Designing a nanobody against a Streptomyces FlgD Ig-like domain-containing protein

The target is a FlgD Ig-like domain-containing protein from Streptomyces.

Target sequence: MALDTRNDYEPDEKPSFRMRATNTSSTHCKADFGPKAAVLTIQNDSAEVVWSSKDCPRPGQDLVLNVPAKSAISHTVEWDRTRSEPKCATPPAGRVPAGTYLVELRFPGEPVKPQSFVLKKG

Starting nanobody: EVQLVESGGGLVQPGGSLRLSCVGSGRLDSSYTTGWYRQAPGQEPEFLARILPDGRIKYADSVKGRFTISRDLAKSTVYLQMDYLKPEDTAVYYCNALNLLIAINAWGQGTQVTVSS

Structure prediction before any mutation:
């Protein structure tokens, strides 16, 4: 499992995070890209979590996909630059400020390398 | 990559003090945000304290006034002085180092602190 994002985003762009599941085996397997199984977490430069995919997932969203033998698939999540709170609590209003952020993917198995990206000023 | 090793945990009576240390294998210069978290069994991890690259310090309300974070950049070491310890402070304590410029979020293996009579 790997995580990709662009190095920077203009103020009118939504950051996007591509999760890639690679199956190196000779049999097909399944990858769960659901927001609580493949947990995305974004931290700011103060090490504060500003958003997580597990905080307010869309209802009933299971996303278990087949990964054919010796192949890869991907799933992309877009972020609207707003904060989230656990259990769908109301977050602070407005978009997060410009700056550098870290996105991490927590997925069962081996660790996934985190990625940094910049939200450019307007 | 940086590897973090915590030390200084142990058994202490209520009201006692401990000083935790976290040594980085690489250079923990001022570009890192460094901090401490703890996790008791069956509980979610709890933020305790952090030092930002510019030297600003943040504490969780639950430990403000009792815990003090500090760092020694020359030794690549971060400290947590814990005073007036209570049984509720019993947990595994973790050091964290974050560097957004090079996409590093490192955690130590933890050190056990037990506050009991």
């Amino acid at each position: 499992m790997a995580l990709d994002t662009r190095n920077d985003y203009e103020p009118d762009e939504k950051p996007s995070f591509r999760m890639r599941a690679t199956n190196t085996s000779s049999t097909h397997c399944k990858a769960d890209f659901g927001p609580k199984a493949a947990v995305l977490t974004i931290q700011n430069d103060s090490a504060e979590v500003v958003w997580s995919s597990k905080d307010c997932p869309r209802p009933g969203q299971d996303l278990v996909l087949n990964v054919p033998a010796k192949s890869a698939i991907s799933h992309t999540v877009e972020w609207d630059r707003t904060r989230s709170e656990p259990k769908c609590a109301t977050p602070p209003a407005g978009r997060v400020p410009a700056g550098t952020y870290l996105v991490e993917l927590r997925f069962p198995g081996e660790p996934v390398k985190p990625q940094s990206f910049v939200l450019k000023k307007g | 990559e940086v590897q973090l090793v915590e030390s200084g945990g142990g058994l202490v009576q209520p009201g006692g003090s401990l000083r935790l240390s976290c040594v980085g294998s690489g250079r923990l210069d001022s570009s890192y945000t460094t901090g401490w978290y703890r996790q008791a069994p069956g509980q979610e991890p709890e933020f305790l304290a952090r030092i930002l690259p510019d030297g600003r310090i943040k504490y969780a309300d639950s430990v403000k006034g009792r815990f003090t974070i500090s760092r020694d950049l020359a030794k690549s070491t971060v400290y947590l002085q814990m005073d007036y310890l209570k049984p509720e402070d019993t947990a595994v304590y973790y050091c964290n180092a974050l560097n957004l410029l090079i996409a590093i979020n490192a955690w130590g293996q933890g050190t056990q602190v037990t506050v009991s009579s």

All structures and binding effects described here are computed, and nothing has been measured.

Step 1 changes the nanobody's leucine 100 to arginine (numbering is sequential along each chain). In the starting design, the first parent, this CDR3 leucine rests against the target's Asp45, Thr100, Tyr101 and Leu102, and its backbone hydrogen-bonds to Ser116. The variant is predicted to bind far worse, and no reliable binding pose emerges. A long, charged side chain probably suits this partly nonpolar patch poorly, even with Asp45 nearby.

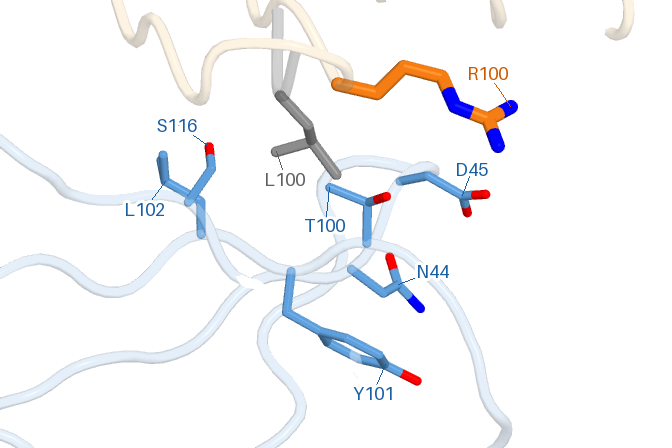
Leucine 100 to arginine, overlaid on the parent's pose near Asp45, Tyr101 and Leu102, with the old side chain gray, the new one orange and target residues blue. In every panel, a dashed line is a polar contact in that particular model; the description keeps to bonds found in a majority of the models.

Step 2 changes leucine 100 to glutamine, at the same patch between target Asp45 and Leu102. This ranks far worse than the parent, and the nanobody cannot be placed with confidence. Glutamine is neutral and close to leucine in size, which suggests that polarity is unwelcome here even without a charge.

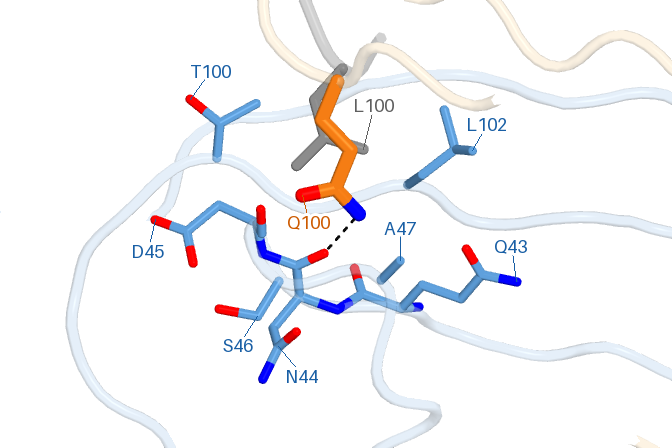
Leucine 100 to glutamine, with target Asp45, Thr100 and Leu102.

Step 3 changes asparagine 105 to glycine in CDR3. The asparagine hydrogen-bonds to target Gln43 and Glu104 and also lies against the latter. The change is expected to hurt badly. The pose becomes uncertain, plausibly because glycine has no side chain to supply those hydrogen bonds.

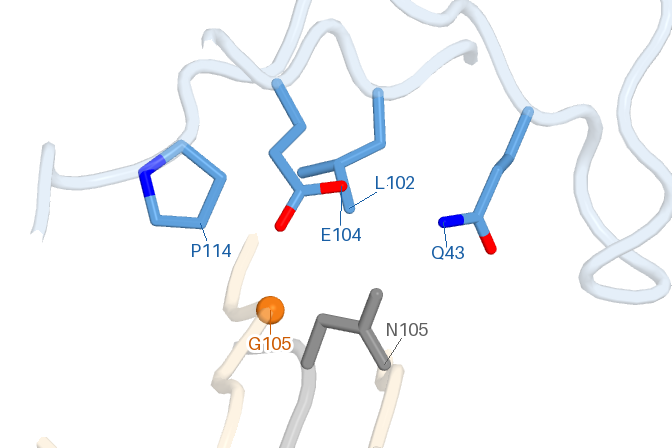
Asparagine 105 to glycine, with target Gln43 and Glu104.

Step 4 changes alanine 103 to tyrosine, replacing a CDR3 residue that sits against target Gln115. The variant underperforms in silico by a wide margin. There is no dependable pose to inspect, but the ring may simply be too large for a space that holds a methyl group.

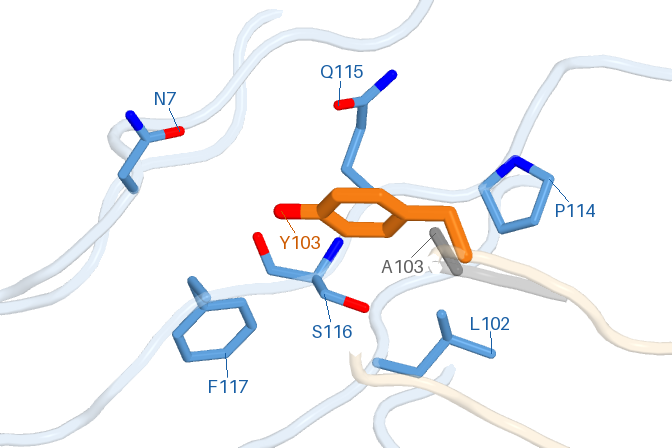
Alanine 103 to tyrosine, overlaid on the parent's pose near target Pro114, Gln115 and Ser116.

Step 5 combines arginine 50 to leucine, leucine 100 to aspartate and alanine 103 to threonine. Arg50, in CDR2, hydrogen-bonds to the backbone of target Ser46 and lies along Ser46 and Ala47. Leu100 covers the patch around target Leu102, and Ala103 meets target Gln115. Together the changes are predicted to diminish binding sharply. No convincing complex forms in the model, and this step alone cannot apportion the blame.

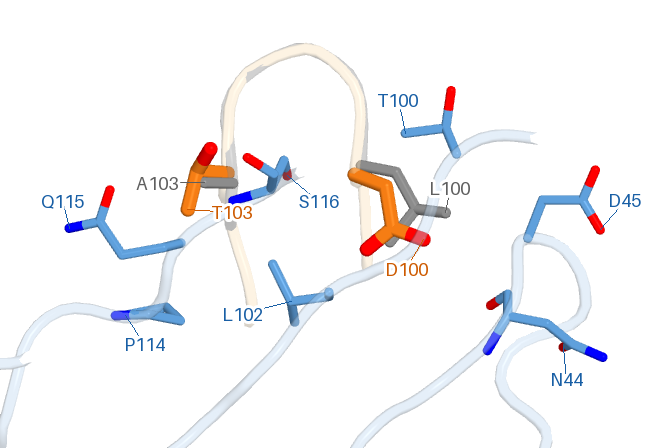
Leucine 100 to aspartate and alanine 103 to threonine, overlaid on the parent's pose near target Asp45, Leu102 and Gln115.

Step 6 makes only the change of leucine 100 to aspartate, at the contact with target Asp45, Thr100, Tyr101 and Leu102. It ranks far worse and leaves the pose unresolved. A carboxylate here would likely shed water at a cost and be repelled by Asp45. This change could account for step 5 by itself, so the other two remain unjudged.

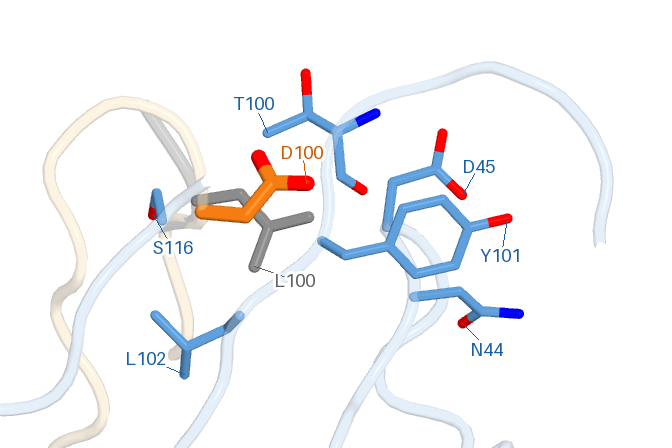
Leucine 100 to aspartate, overlaid on the parent's pose near target Asp45, Thr100 and Leu102.

Step 7 changes threonine 33 to valine, arginine 50 to lysine and leucine 101 to lysine. Thr33, in CDR1, only grazes target Asp45 and Ala47. Arg50 bonds to the backbone of target Ser46 and leans on Ser46 and Ala47, while Leu101, in CDR3, has no consistent contact. The combination outperforms the parent in silico and becomes the new parent. Val33 now nestles against target Ala47, Lys50 keeps the hydrogen bond without arginine's packing, and Lys101 makes no lasting contact. A better nonpolar match at Ala47 is a plausible reason, although none of the changes is tested alone.

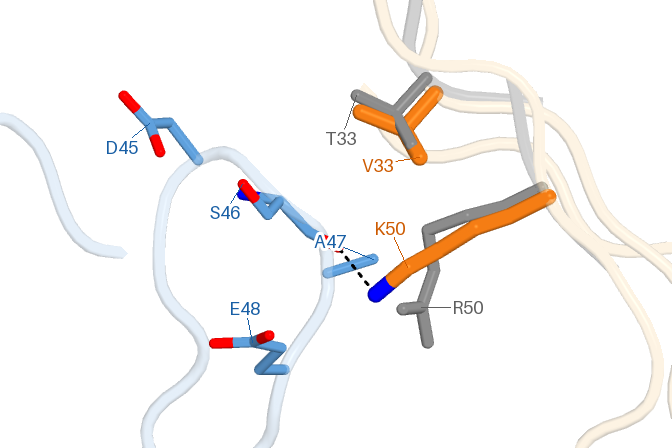
Arginine 50 to lysine and threonine 33 to valine, with target Asp45, Ser46, Ala47 and Glu48.

Step 8 changes proline 53 to serine, at a CDR2 position with no regular contact with the target. The variant is predicted to bind better, and Ser53 is carried forward. The serine makes no regular contact either, and the nanobody's Val33 loosens from target Ala47, so the contacts do not explain the gain.

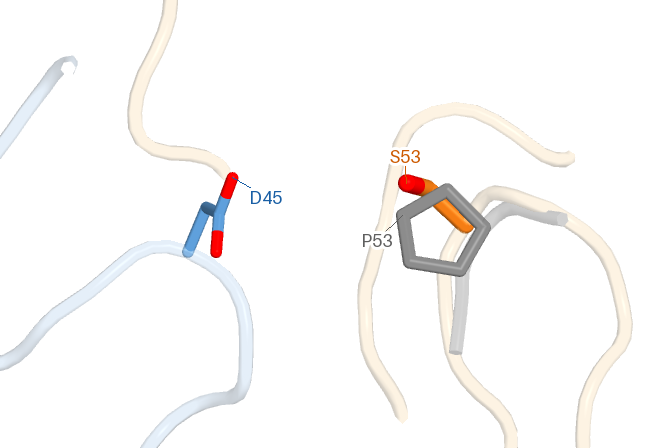
Proline 53 to serine, with target Asp45.

Step 9 changes valine 33 to isoleucine, lysine 50 to glycine and alanine 103 to threonine. In this parent, Val33 brushes the target loop from Asp45 to Ala47, Lys50 bonds to that loop's backbone at Ser46, and Ala103 touches target Gln115. The set ranks far worse and yields no trustworthy pose. Losing the lysine's hydrogen bond is one possible cause, and crowding at either of the other positions is another.

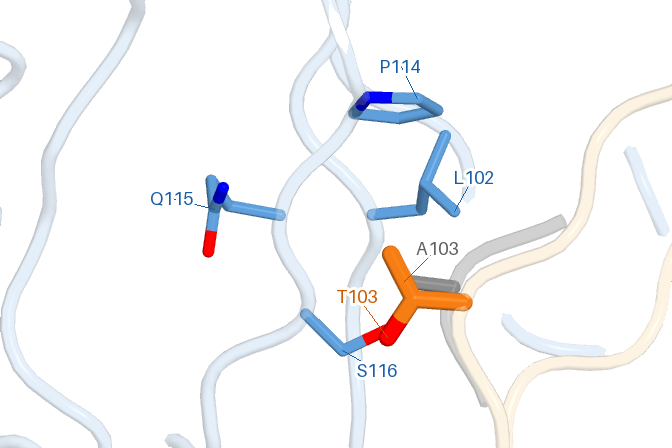
Alanine 103 to threonine, overlaid on the parent's pose near target Pro114, Gln115 and Ser116.

Step 10 changes leucine 100 to alanine. The leucine still contacts target Asp45, Thr100, Tyr101 and Leu102, with its backbone bonded to Ser116. The change is predicted to boost binding and joins the parent. Ala100 keeps only the Asp45 contact and the backbone bond, but Val33 now settles against target Ser46 and Ala47, and Leu98 reaches target Gln43. A smaller nonpolar side chain seems to let the rest of the nanobody seat more closely.

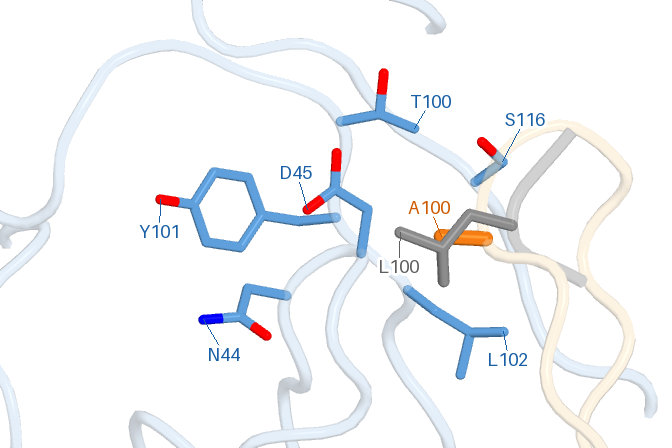
Leucine 100 to alanine, with target Asp45, Leu102 and Ser116.

Step 11 changes leucine 98 to isoleucine in CDR3, where the leucine touches target Gln43 and Ala47. This ranks worse than the parent. Ile98 retains only the Ala47 contact, and the nanobody's Asn105 loses its hydrogen bond to Gln43. Branching closer to the backbone probably spoils the fit around that glutamine.

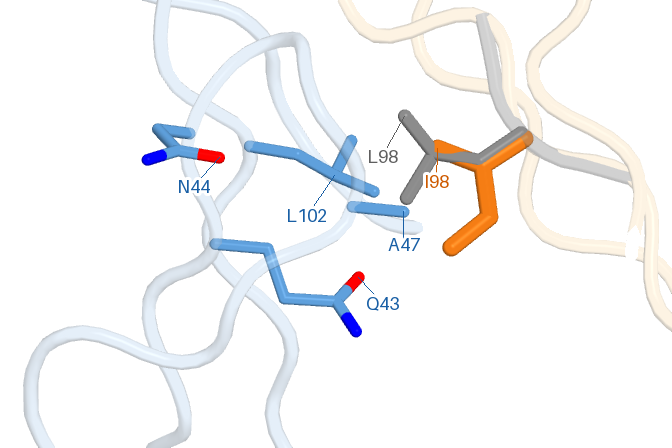
Leucine 98 to isoleucine, with target Gln43 and Ala47.

Step 12 changes alanine 100 to phenylalanine. The alanine touches target Asp45 and bonds through its backbone to Ser116. The variant is predicted to bind much worse. Phe100 keeps both interactions and adds target Gln43, Asn44, Thr100, Tyr101 and Leu102, yet the contacts that Val33 and Leu98 gain in step 10 disappear. The ring appears to make its own contacts at the expense of its neighbours' fit.

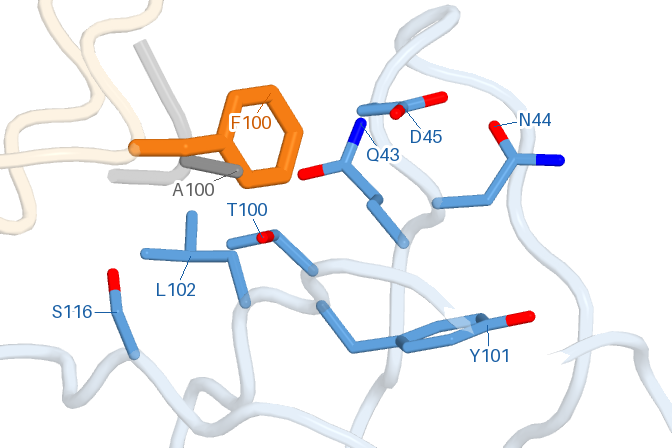
Alanine 100 to phenylalanine, with target Gln43, Asp45, Tyr101 and Leu102.

Step 13 changes asparagine 99 to phenylalanine, at a CDR3 position that only skims target Leu102. It ranks about level with the parent and is not kept. Phe99 finds no stable contact, although the backbone of Lys101 gains a hydrogen bond to target Ser116. The side chain at 99 probably contributes little to the interface.

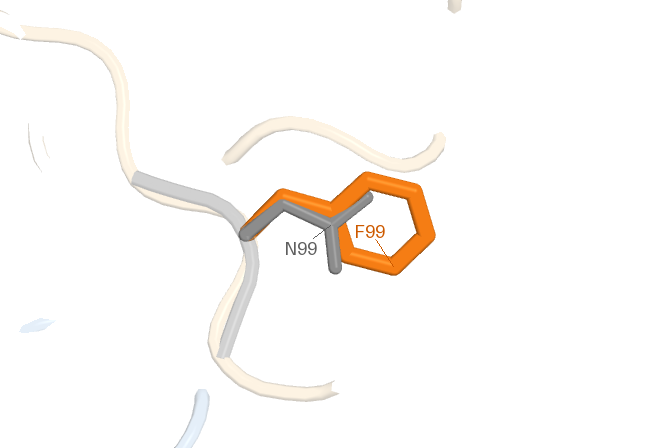
Asparagine 99 to phenylalanine, with no target residue close enough to be drawn.

Step 14 changes asparagine 105 to arginine, replacing the hydrogen-bond partner of target Gln43 and Glu104. The change is expected to hurt greatly. Arg105 lies against Glu104 and forms a salt bridge with it, but the asparagine's hydrogen bonds are gone. Pairing opposite charges apparently cannot replace a short amide that reaches both residues.

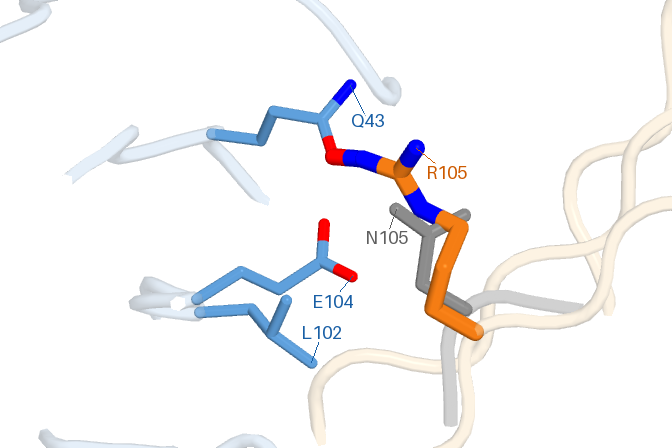
Asparagine 105 to arginine, with target Gln43 and Glu104.

Step 15 changes alanine 100 to glycine, at the contact with target Asp45 and the backbone bond to Ser116. The variant underperforms heavily in silico, with no well-defined pose. Glycine removes the last side-chain carbon and frees the backbone, which may unsettle the stretch of CDR3 that bonds to Ser116.

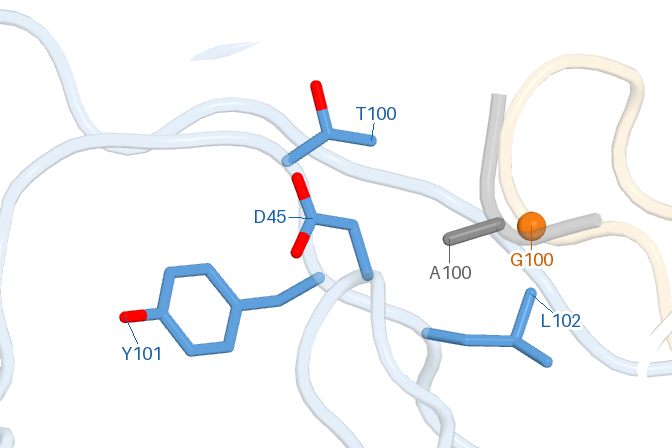
Alanine 100 to glycine, with target Asp45, Thr100, Tyr101 and Leu102.

Step 16 changes valine 33 to alanine, where the valine rests on target Ser46 and Ala47. This is predicted to diminish binding substantially. Ala33 hardly reaches either residue, Lys50 shifts its hydrogen bond from the backbone of target Ser46 to that of Ala47, and Asn105 loses its bond to target Gln43. The nanobody's Ser53 gains a bond to the backbone of target Asp45, and its Lys58 forms a salt bridge with target Glu48. These polar additions seem a poor trade for the valine's support of the loop.

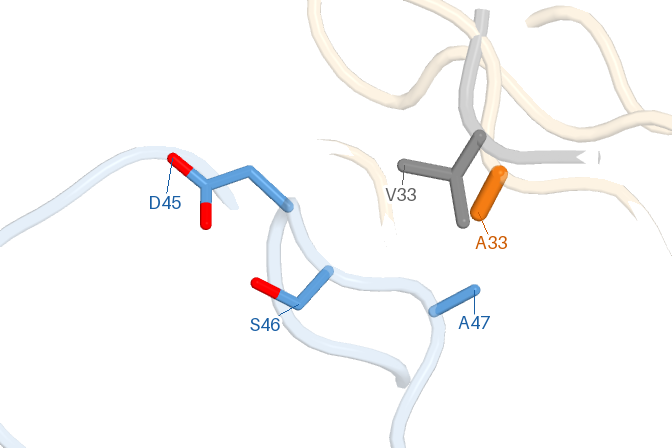
Valine 33 to alanine, with target Asp45, Ser46 and Ala47.

Step 17 changes asparagine 105 to tyrosine, at the position that hydrogen-bonds to target Gln43 and Glu104. It ranks far worse than the parent. The ring spreads over target Gln43, Leu102 and Glu104 without making either bond, which suggests that polar geometry matters more here than the surface covered.

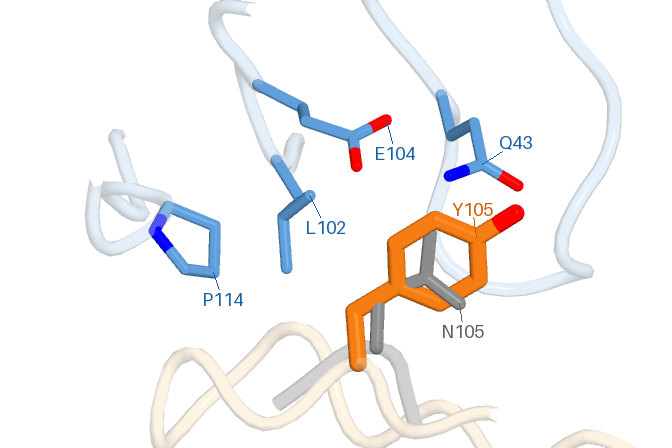
Asparagine 105 to tyrosine, with target Gln43, Leu102 and Glu104.

Step 18 combines threonine 34 to valine, leucine 98 to phenylalanine and asparagine 99 to serine. Thr34, in CDR1, has no persistent contact, Leu98 meets target Gln43 and Ala47, and Asn99 grazes target Leu102. Predicted binding is essentially unchanged, so the parent stays. Phe98 keeps the leucine's contacts and adds target Asn44, Asp45 and Leu102, while Val34 and Ser99 remain peripheral. Ala100 picks up target Thr100 and Tyr101, and Ala103 loses a contact with target Ser116. Position 98 may have room for a ring, but the changes could also be offsetting one another.

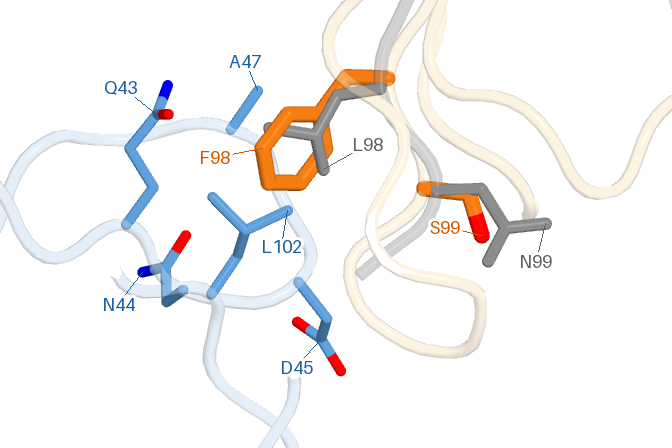
Leucine 98 to phenylalanine and asparagine 99 to serine, with target Gln43, Asp45, Ala47 and Leu102.

Step 19 changes valine 33 to tyrosine, again at the contact with target Ser46 and Ala47. The variant is predicted to bind far worse. Tyr33 touches both residues and Asp45, and hydrogen-bonds to the Asp45 backbone. Leu98 gains target Leu102, but Leu52, in CDR2, comes away from target Ser46. The large ring probably disturbs the way this loop sits against the nanobody.

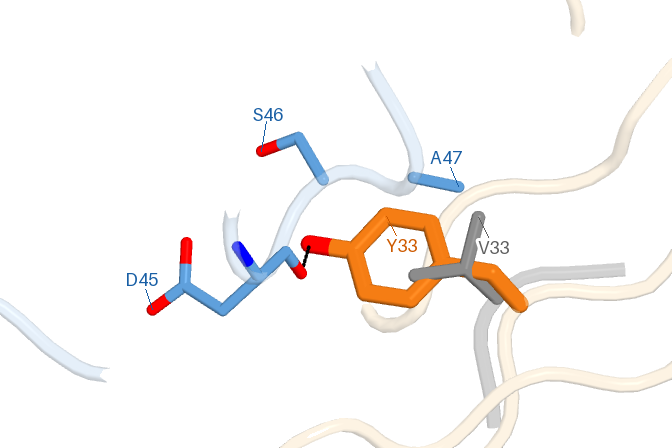
Valine 33 to tyrosine, with target Asp45, Ser46 and Ala47.

The best design overall is the one from step 10. It carries threonine 33 to valine, arginine 50 to lysine, proline 53 to serine, leucine 100 to alanine and leucine 101 to lysine. It ranks far better than the starting nanobody, and its interface is predicted with confidence.

Final nanobody: EVQLVESGGGLVQPGGSLRLSCVGSGRLDSSYVTGWYRQAPGQEPEFLAKILSDGRIKYADSVKGRFTISRDLAKSTVYLQMDYLKPEDTAVYYCNALNAKIAINAWGQGTQVTVSS

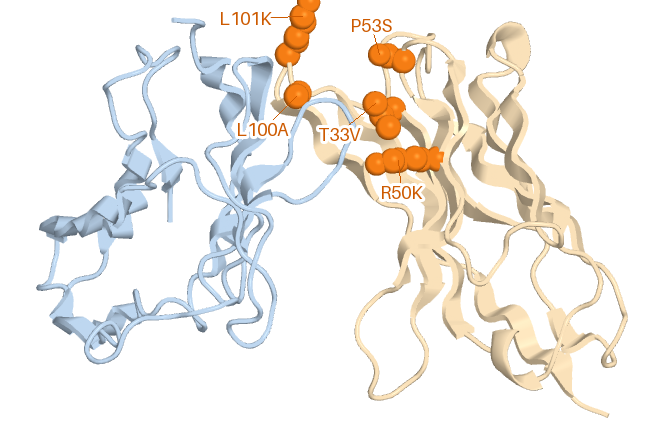
The whole final complex, with the target pale blue, the nanobody pale orange and the side chains that differ from the start as orange spheres.

The predictions favor a binder that fits closely around the target's Asp45 to Ala47 loop while CDR3 hydrogen-bonds to the neighbouring strands. At the loop, that means a medium nonpolar side chain at nanobody position 33, where valine ranks far above alanine and tyrosine. Leu52 rests on target Ser46, and Leu98 spans target Gln43 and Ala47, which isoleucine does not. Lysine or arginine at 50 supplies a hydrogen bond to the target's Ser46 backbone, though its value is never isolated. Serine is favored over proline at 53, for no evident reason in the contacts.

Toward the strands, the predictions favor alanine at nanobody position 100, with its backbone bonded to target Ser116. Leucine is workable there, while glycine, phenylalanine and the polar or charged residues tried are best avoided. Position 103, against target Gln115 and Ser116, does far better with alanine than with tyrosine, and position 105 calls for asparagine, bonded to both Gln43 and Glu104 of the target. Throughout, the predictions disfavor a bulkier side chain that adds contacts while disrupting the packing and hydrogen bonds already in place.